Minibinder changes against a Deinococcus TolC family protein

An arginine flanked by leucines stands out on the mostly helical site of this target, a TolC family protein from Deinococcus. The binder has 78 residues and meets the site with two helices and nearby loops. All structures here, and all verdicts on whether a change helps, harms or leaves binding alone, are computed rather than measured.

Target sequence: MTFPLLTLTTENLQDATVELCRATNELERSARVLAEVKFELEGQEASLITAGVEGKNEAERKANLRLKLAKKYAELHGAELGAAQARRDVEVARIQLDGLRYQLRLLEVRQGGRA

Starting binder, the first working design: MSDEEILEILLPVYLKMALPLEAKGESSALKELKETAKDMIIRILRILKKIYKKMGKEEEYEKIKKEADKKIEEYEKQ

This is the structural model for those sequences.
Amino acid sequence: MTFPLLTLTTENLQDATVELCRATNELERSARVLAEVKFELEGQEASLITAGVEGKNEAERKANLRLKLAKKYAELHGAELGAAQARRDVEVARIQLDGLRYQLRLLEVRQGGRA
Amino acid sequence: MSDEEILEILLPVYLKMALPLEAKGESSALKELKETAKDMIIRILRILKKIYKKMGKEEEYEKIKKEADKKIEEYEKQ
Repeated sequence: MTFPLLTLTTENLQDATVELCRATNELERSARVLAEVKFELEGQEASLITAGVEGKNEAERKANLRLKLAKKYAELHGAELGAAQARRDVEVARIQLDGLRYQLRLLEVRQGGRA
Repeated sequence: MSDEEILEILLPVYLKMALPLEAKGESSALKELKETAKDMIIRILRILKKIYKKMGKEEEYEKIKKEADKKIEEYEKQ
């Protein structure tokens, strides 16, 4: 009668396991991409600052630097969004796996409590 | 939920809990998954032990436990 309430099955365990591995690998890949973009941006910033950035004051010079590097800052933003999504996917995968583990706990309680 | 219903859920999970050696290549999640599977195997066997004892089938439980011990040992070597 209440059997359909539980989703602890071999298929669901396999799916959660596979997804956790996939999401974790993607997080590692996206983290490497983010680190690479940050490193490249820092190098380009240093090069432009050494060559001299126009501006009447520090705020204007910072604004001009960002305009010259607009494409690279867009790449950084995209890499940040990608890494953030990958992190959420890992979190979701872990929650799904933890949900299945929780169902095992429910069966332990129903079978005999403390065990 | 009856002991028979619990057995129907958990025995297939144990028998097919090929900890998922299907993780491709090296993955940092692999250690977490090995520990999760080991924990679940141990907990499932505790439930199965109680149910098989009530059924008078402790020999079947002992065979299952022997397989689980081998699986746990294999996981610890990796």

1. Asp3Leu/Lys24Leu replaces two charged binder residues: Asp3 in helix 1 grazes target Gln111, and Lys24 in the loop has no lasting partner. The predicted effect is strongly negative. No reliable binding arrangement emerges, so contacts cannot explain the loss.

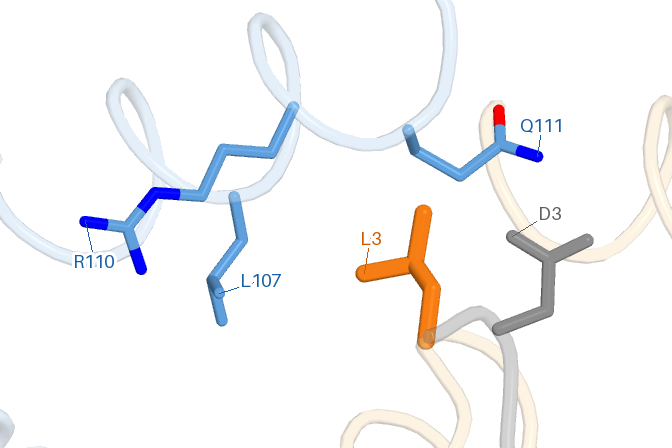
Asp3Leu overlaid on the earlier pose near target Leu107, Arg110 and Gln111, with the old side chain gray, the new one orange and target residues blue. Only one of the repeated predictions is pictured each time, with dashes for its possible hydrogen bonds; the text counts only contacts that most of the models share.

2. Leu33Asp/Met40Thr alters helix 2, where Leu33 rests against target Thr17 and Leu20, and Met40 against Leu13, Arg101 and Leu104. This design scores below the working design. The binder shifts, with Asp33 forming a salt bridge to target Arg94 and a hydrogen bond to Thr24, while Thr40 reaches only Arg101. The new polar bonds probably fail to repay the lost hydrophobic packing.

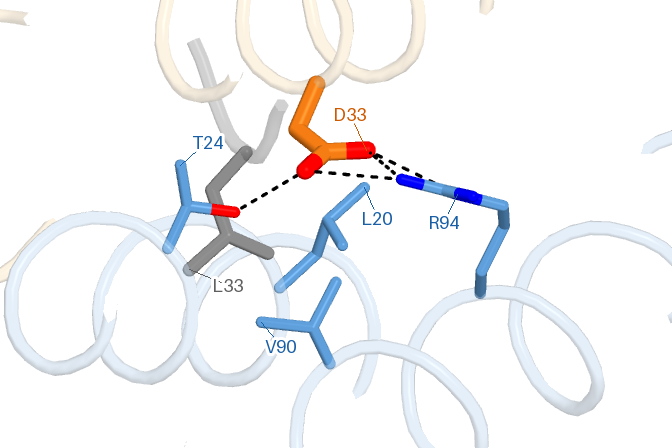
Leu33Asp with target Leu20, Thr24, Val90 and Arg94, the old binder overlaid on the new pose.

3. Ser28Trp/Arg43Lys changes a loop serine that hydrogen-bonds to target Glu28 and a helix 2 arginine that touches target Leu104 and pairs with Glu108. A large loss is predicted. Trp28 lies against target Leu27 and Glu28 without the hydrogen bond, and the shorter Lys43 loses the salt bridge while staying near positively charged Arg101. Either missing bond could contribute.

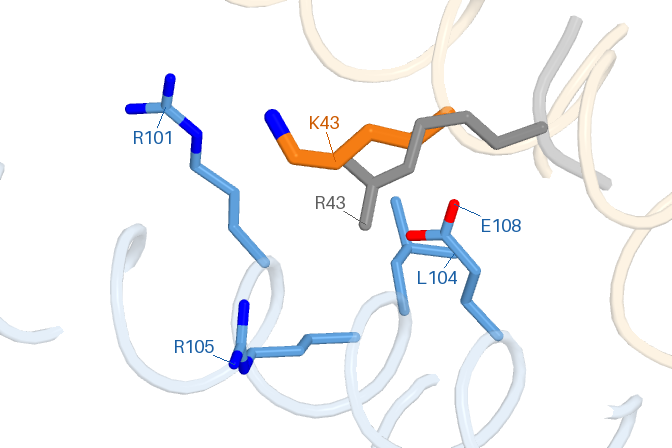
Arg43Lys with target Arg101, Leu104, Arg105 and Glu108.

4. Ile9Lys/Val13Ser puts polar groups on helix 1, where Ile9 contacts target Phe3 and Val13 covers Leu8, Thr9 and Thr10. The pair is predicted to destabilize the complex greatly. The binder moves, and both new side chains only skim the target, suggesting that nonpolar packing helps seat this helix.

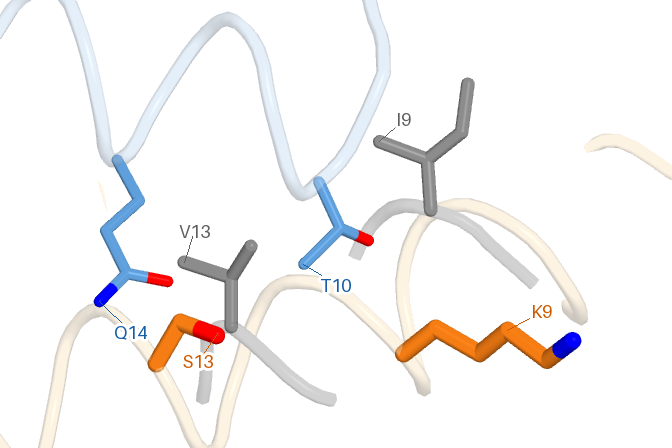
Ile9Lys/Val13Ser with target Thr10 and Gln14.

5. Thr36Ile changes a helix 2 residue lying against target Arg101. The predicted effect is positive, and Ile36 joins the working design. It keeps the same partner, so the gain may come from a better match between its hydrocarbon surface and the arginine's aliphatic stem.

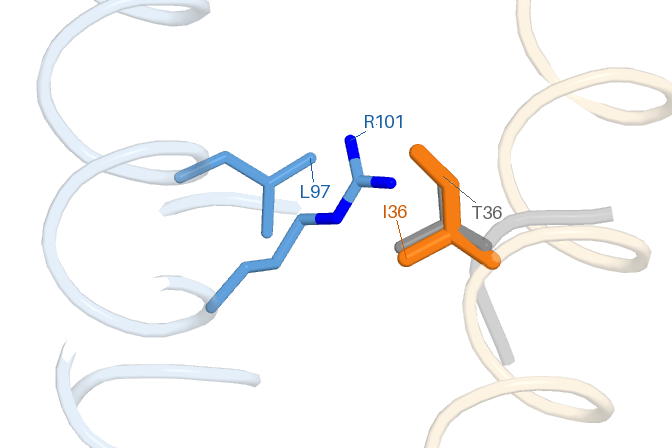
Thr36Ile with target Leu97 and Arg101.

6. Leu30Trp enlarges a helix 2 residue that touches target Cys21. The result is a predicted loss. Trp30 adds contact with target Thr24 and a hydrogen bond to Glu28, but binder Met1, Ile6 and Leu10 each lose a contact. Accommodating the ring may disturb the far end of the interface.

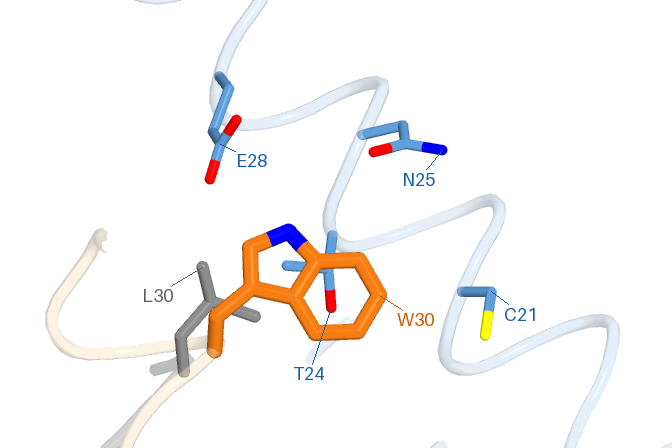
Leu30Trp with target Cys21, Thr24, Asn25 and Glu28, the old binder overlaid on the new pose.

7. Glu32Asn replaces the helix 2 glutamate that forms a salt bridge with target Arg94. The design scores far below the working design. Shorter and uncharged, Asn32 finds no consistent partner, which points to this charge pair as an important anchor.

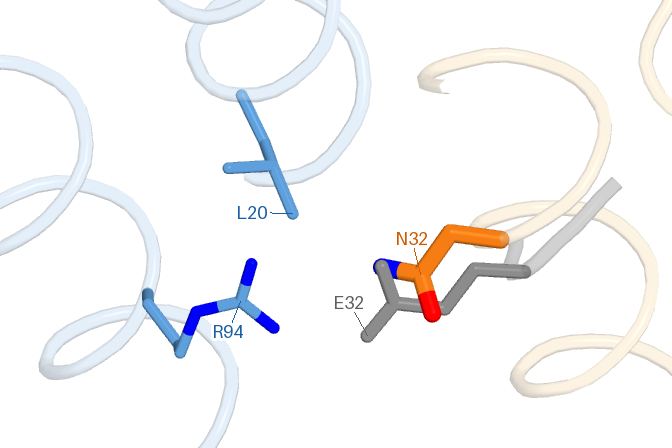
Glu32Asn with target Leu20 and Arg94.

8. Glu26Ser shortens a loop residue that brushes target Asn25. Predicted binding is essentially unchanged, and the working design keeps Glu26. Serine makes the same marginal contact, so this side chain probably contributes little.

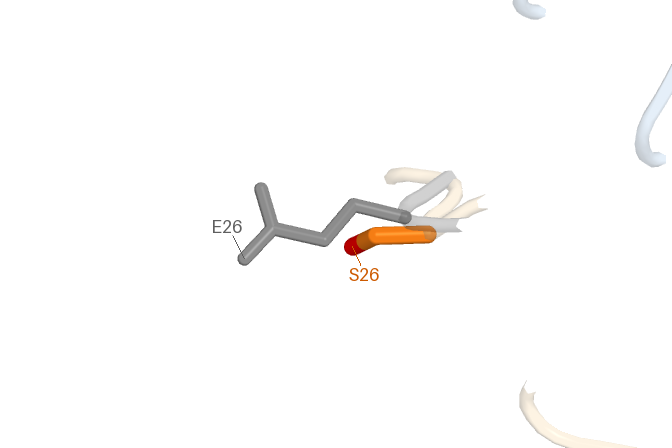
Glu26Ser, with no target residue near enough to be drawn.

9. Ile6Phe/Arg43Tyr introduces two aromatic rings. Ile6 in helix 1 touches target Gln111, while Arg43 lies along target Leu104 and pairs with Glu108. The predicted loss is large. The binder cannot be placed with confidence; added bulk or the missing charge could be responsible, but there are no dependable contacts to check.

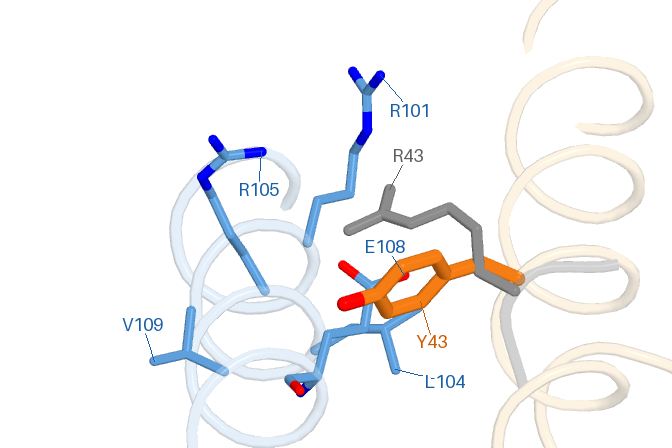
Arg43Tyr overlaid on the earlier pose near target Arg101, Leu104, Arg105, Glu108 and Val109.

10. Ser28Asn/Ile44Trp changes the serine bonded to target Glu28 and a helix 2 isoleucine resting on target Leu104. Together they are predicted to destabilize the complex. Asn28 holds no steady contact, and Trp44, despite its size, hardly meets Leu104. The lost hydrogen bond, poorer packing or both may be the cause.

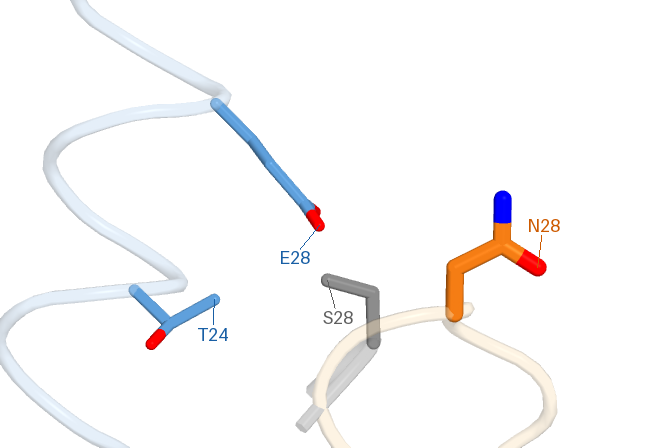
Ser28Asn with target Thr24 and Glu28.

11. Lys50Gln removes a charge from helix 2 at a glancing contact with target Gln111. The design scores about level with the working design, and Lys50 stays. Gln50 touches the same residue just as lightly, suggesting that the charge matters little here.

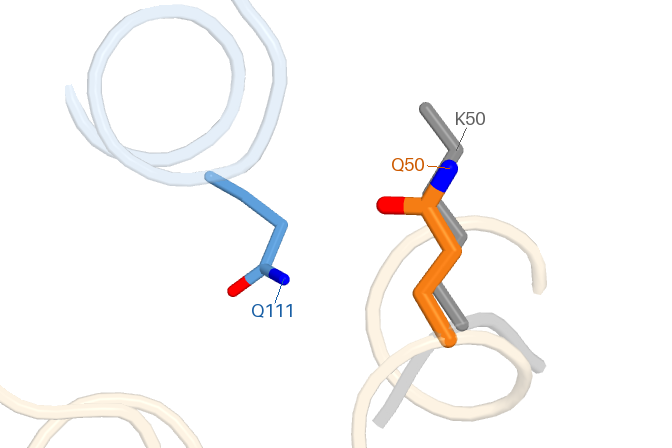
Lys50Gln with target Gln111.

12. Ser27Gly/Ile44Leu changes loop residue Ser27, which touches target Cys21 and hydrogen-bonds to Asn25, along with the isoleucine on target Leu104. The predicted effect is negative. Leu44 still meets Leu104, whereas Gly27 loses both partners. A looser loop is a plausible cause, though the two changes are not separated.

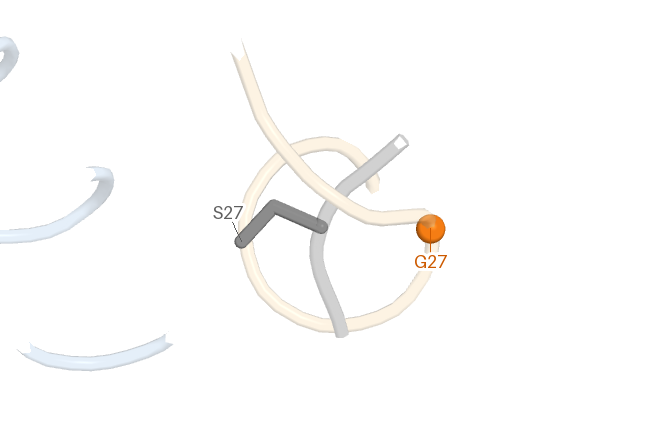
Ser27Gly, the old binder overlaid on the new pose, with no target residue near enough to be drawn.

13. Met40Ile puts a branched side chain where methionine spans target Leu13 and Leu104. It is predicted to destabilize the complex severely. Like threonine in design 2, Ile40 contacts target Arg101 and neither leucine. The position appears to need methionine's length and flexibility as well as its hydrophobicity.

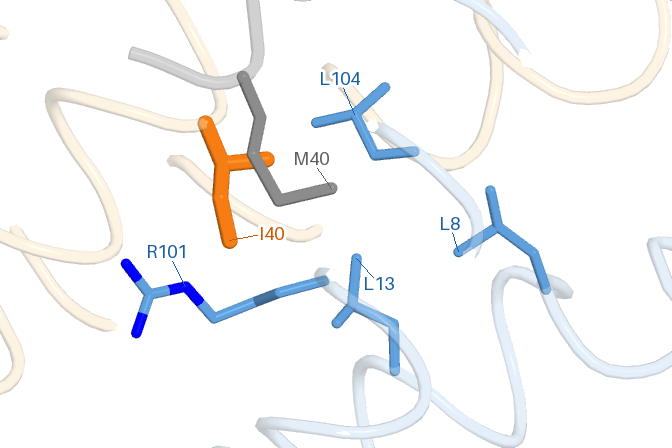
Met40Ile with target Leu8, Leu13, Arg101 and Leu104.

14. Val13Gln/Leu33Asp replaces the valine over target Leu8, Thr9 and Thr10 and the leucine against target Thr17 and Leu20. The design falls far below the working design in the prediction. In a shifted pose, Gln13 touches target Thr10 and Leu13, and Asp33 again bonds to Thr24 and Arg94. Polar groups seem poor substitutes for this nonpolar packing, although each change's share is unknown.

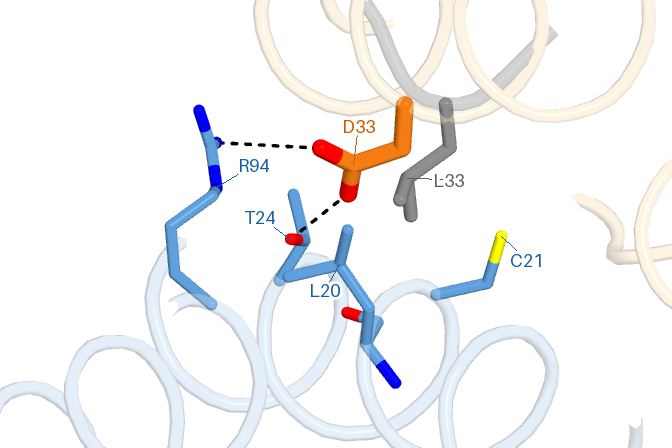
Leu33Asp with target Leu20, Cys21, Thr24 and Arg94, the old binder overlaid on the new pose.

15. Leu10Ile/Lys16Phe alters helix 1, where Leu10 contacts target Leu104 and Leu107, and Lys16 contacts target Thr10. The pair is predicted to stabilize the complex, and both changes enter the working design. Phe16 spreads across target Thr10, Leu13 and Gln14, while Ile10 only brushes its two leucines. Binder Asp39 also gains a salt bridge to target Arg101. The ring's broader coverage may explain the gain, but neither change is tested alone.

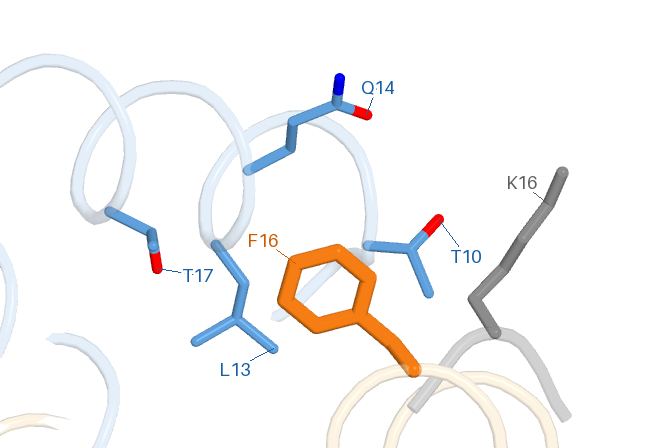
Lys16Phe with target Thr10, Leu13, Gln14 and Thr17.

16. Arg43Tyr, now on its own, replaces an arginine that touches target Leu104, sits against the like-charged Arg105 and pairs with Glu108. A loss is predicted. Tyr43 keeps the packing and hydrogen-bonds to Arg105, but the salt bridge is gone. As lysine also loses that bridge in design 3, attraction to Glu108 seems to outweigh the nearby repulsion.

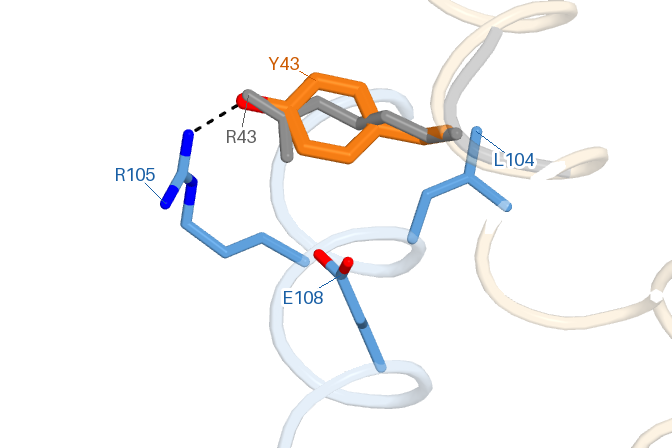
Arg43Tyr with target Leu104, Arg105 and Glu108.

The best overall is design 15, which carries Leu10Ile/Lys16Phe/Thr36Ile. It scores far above the starting binder, and its interface is predicted with confidence.

Final binder: MSDEEILEIILPVYLFMALPLEAKGESSALKELKEIAKDMIIRILRILKKIYKKMGKEEEYEKIKKEADKKIEEYEKQ

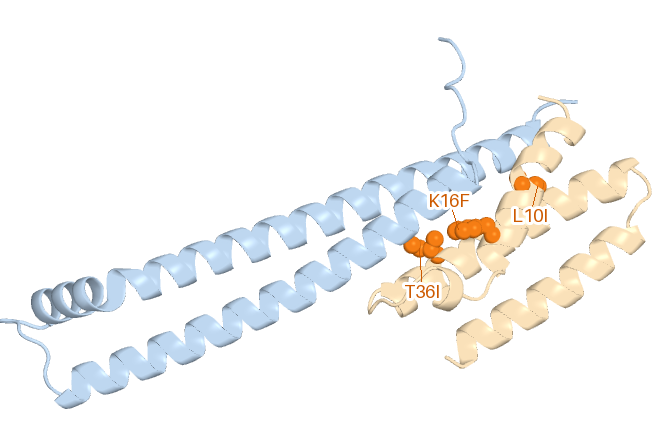
The final complex, with the target pale blue, the binder pale orange and the side chains of Leu10Ile/Lys16Phe/Thr36Ile as orange spheres.

Against this target, the predictions favor a nonpolar binder face bordered by specific polar bonds. On helix 2, they favor a long, flexible Met40 reaching target Leu13 and Leu104, Ile36 against Arg101, and probably Leu33 against Thr17 and Leu20. On helix 1, paired changes support nonpolar Ile9 and Val13 near target Leu8, and an aromatic Phe16 over Thr10, Leu13 and Gln14.

The favored charge pairs are binder Glu32 with target Arg94 and binder Arg43 with target Glu108. Less certainly, the small loop residues Ser27 and Ser28 suit target Asn25 and Glu28, while binder positions 26 and 50 appear tolerant. The predictions argue against shortening residue 40, giving up either salt bridge, placing tryptophan at 30, trading nonpolar packing for polar bonds, or turning the peripheral charges at 3 and 24 into leucines together.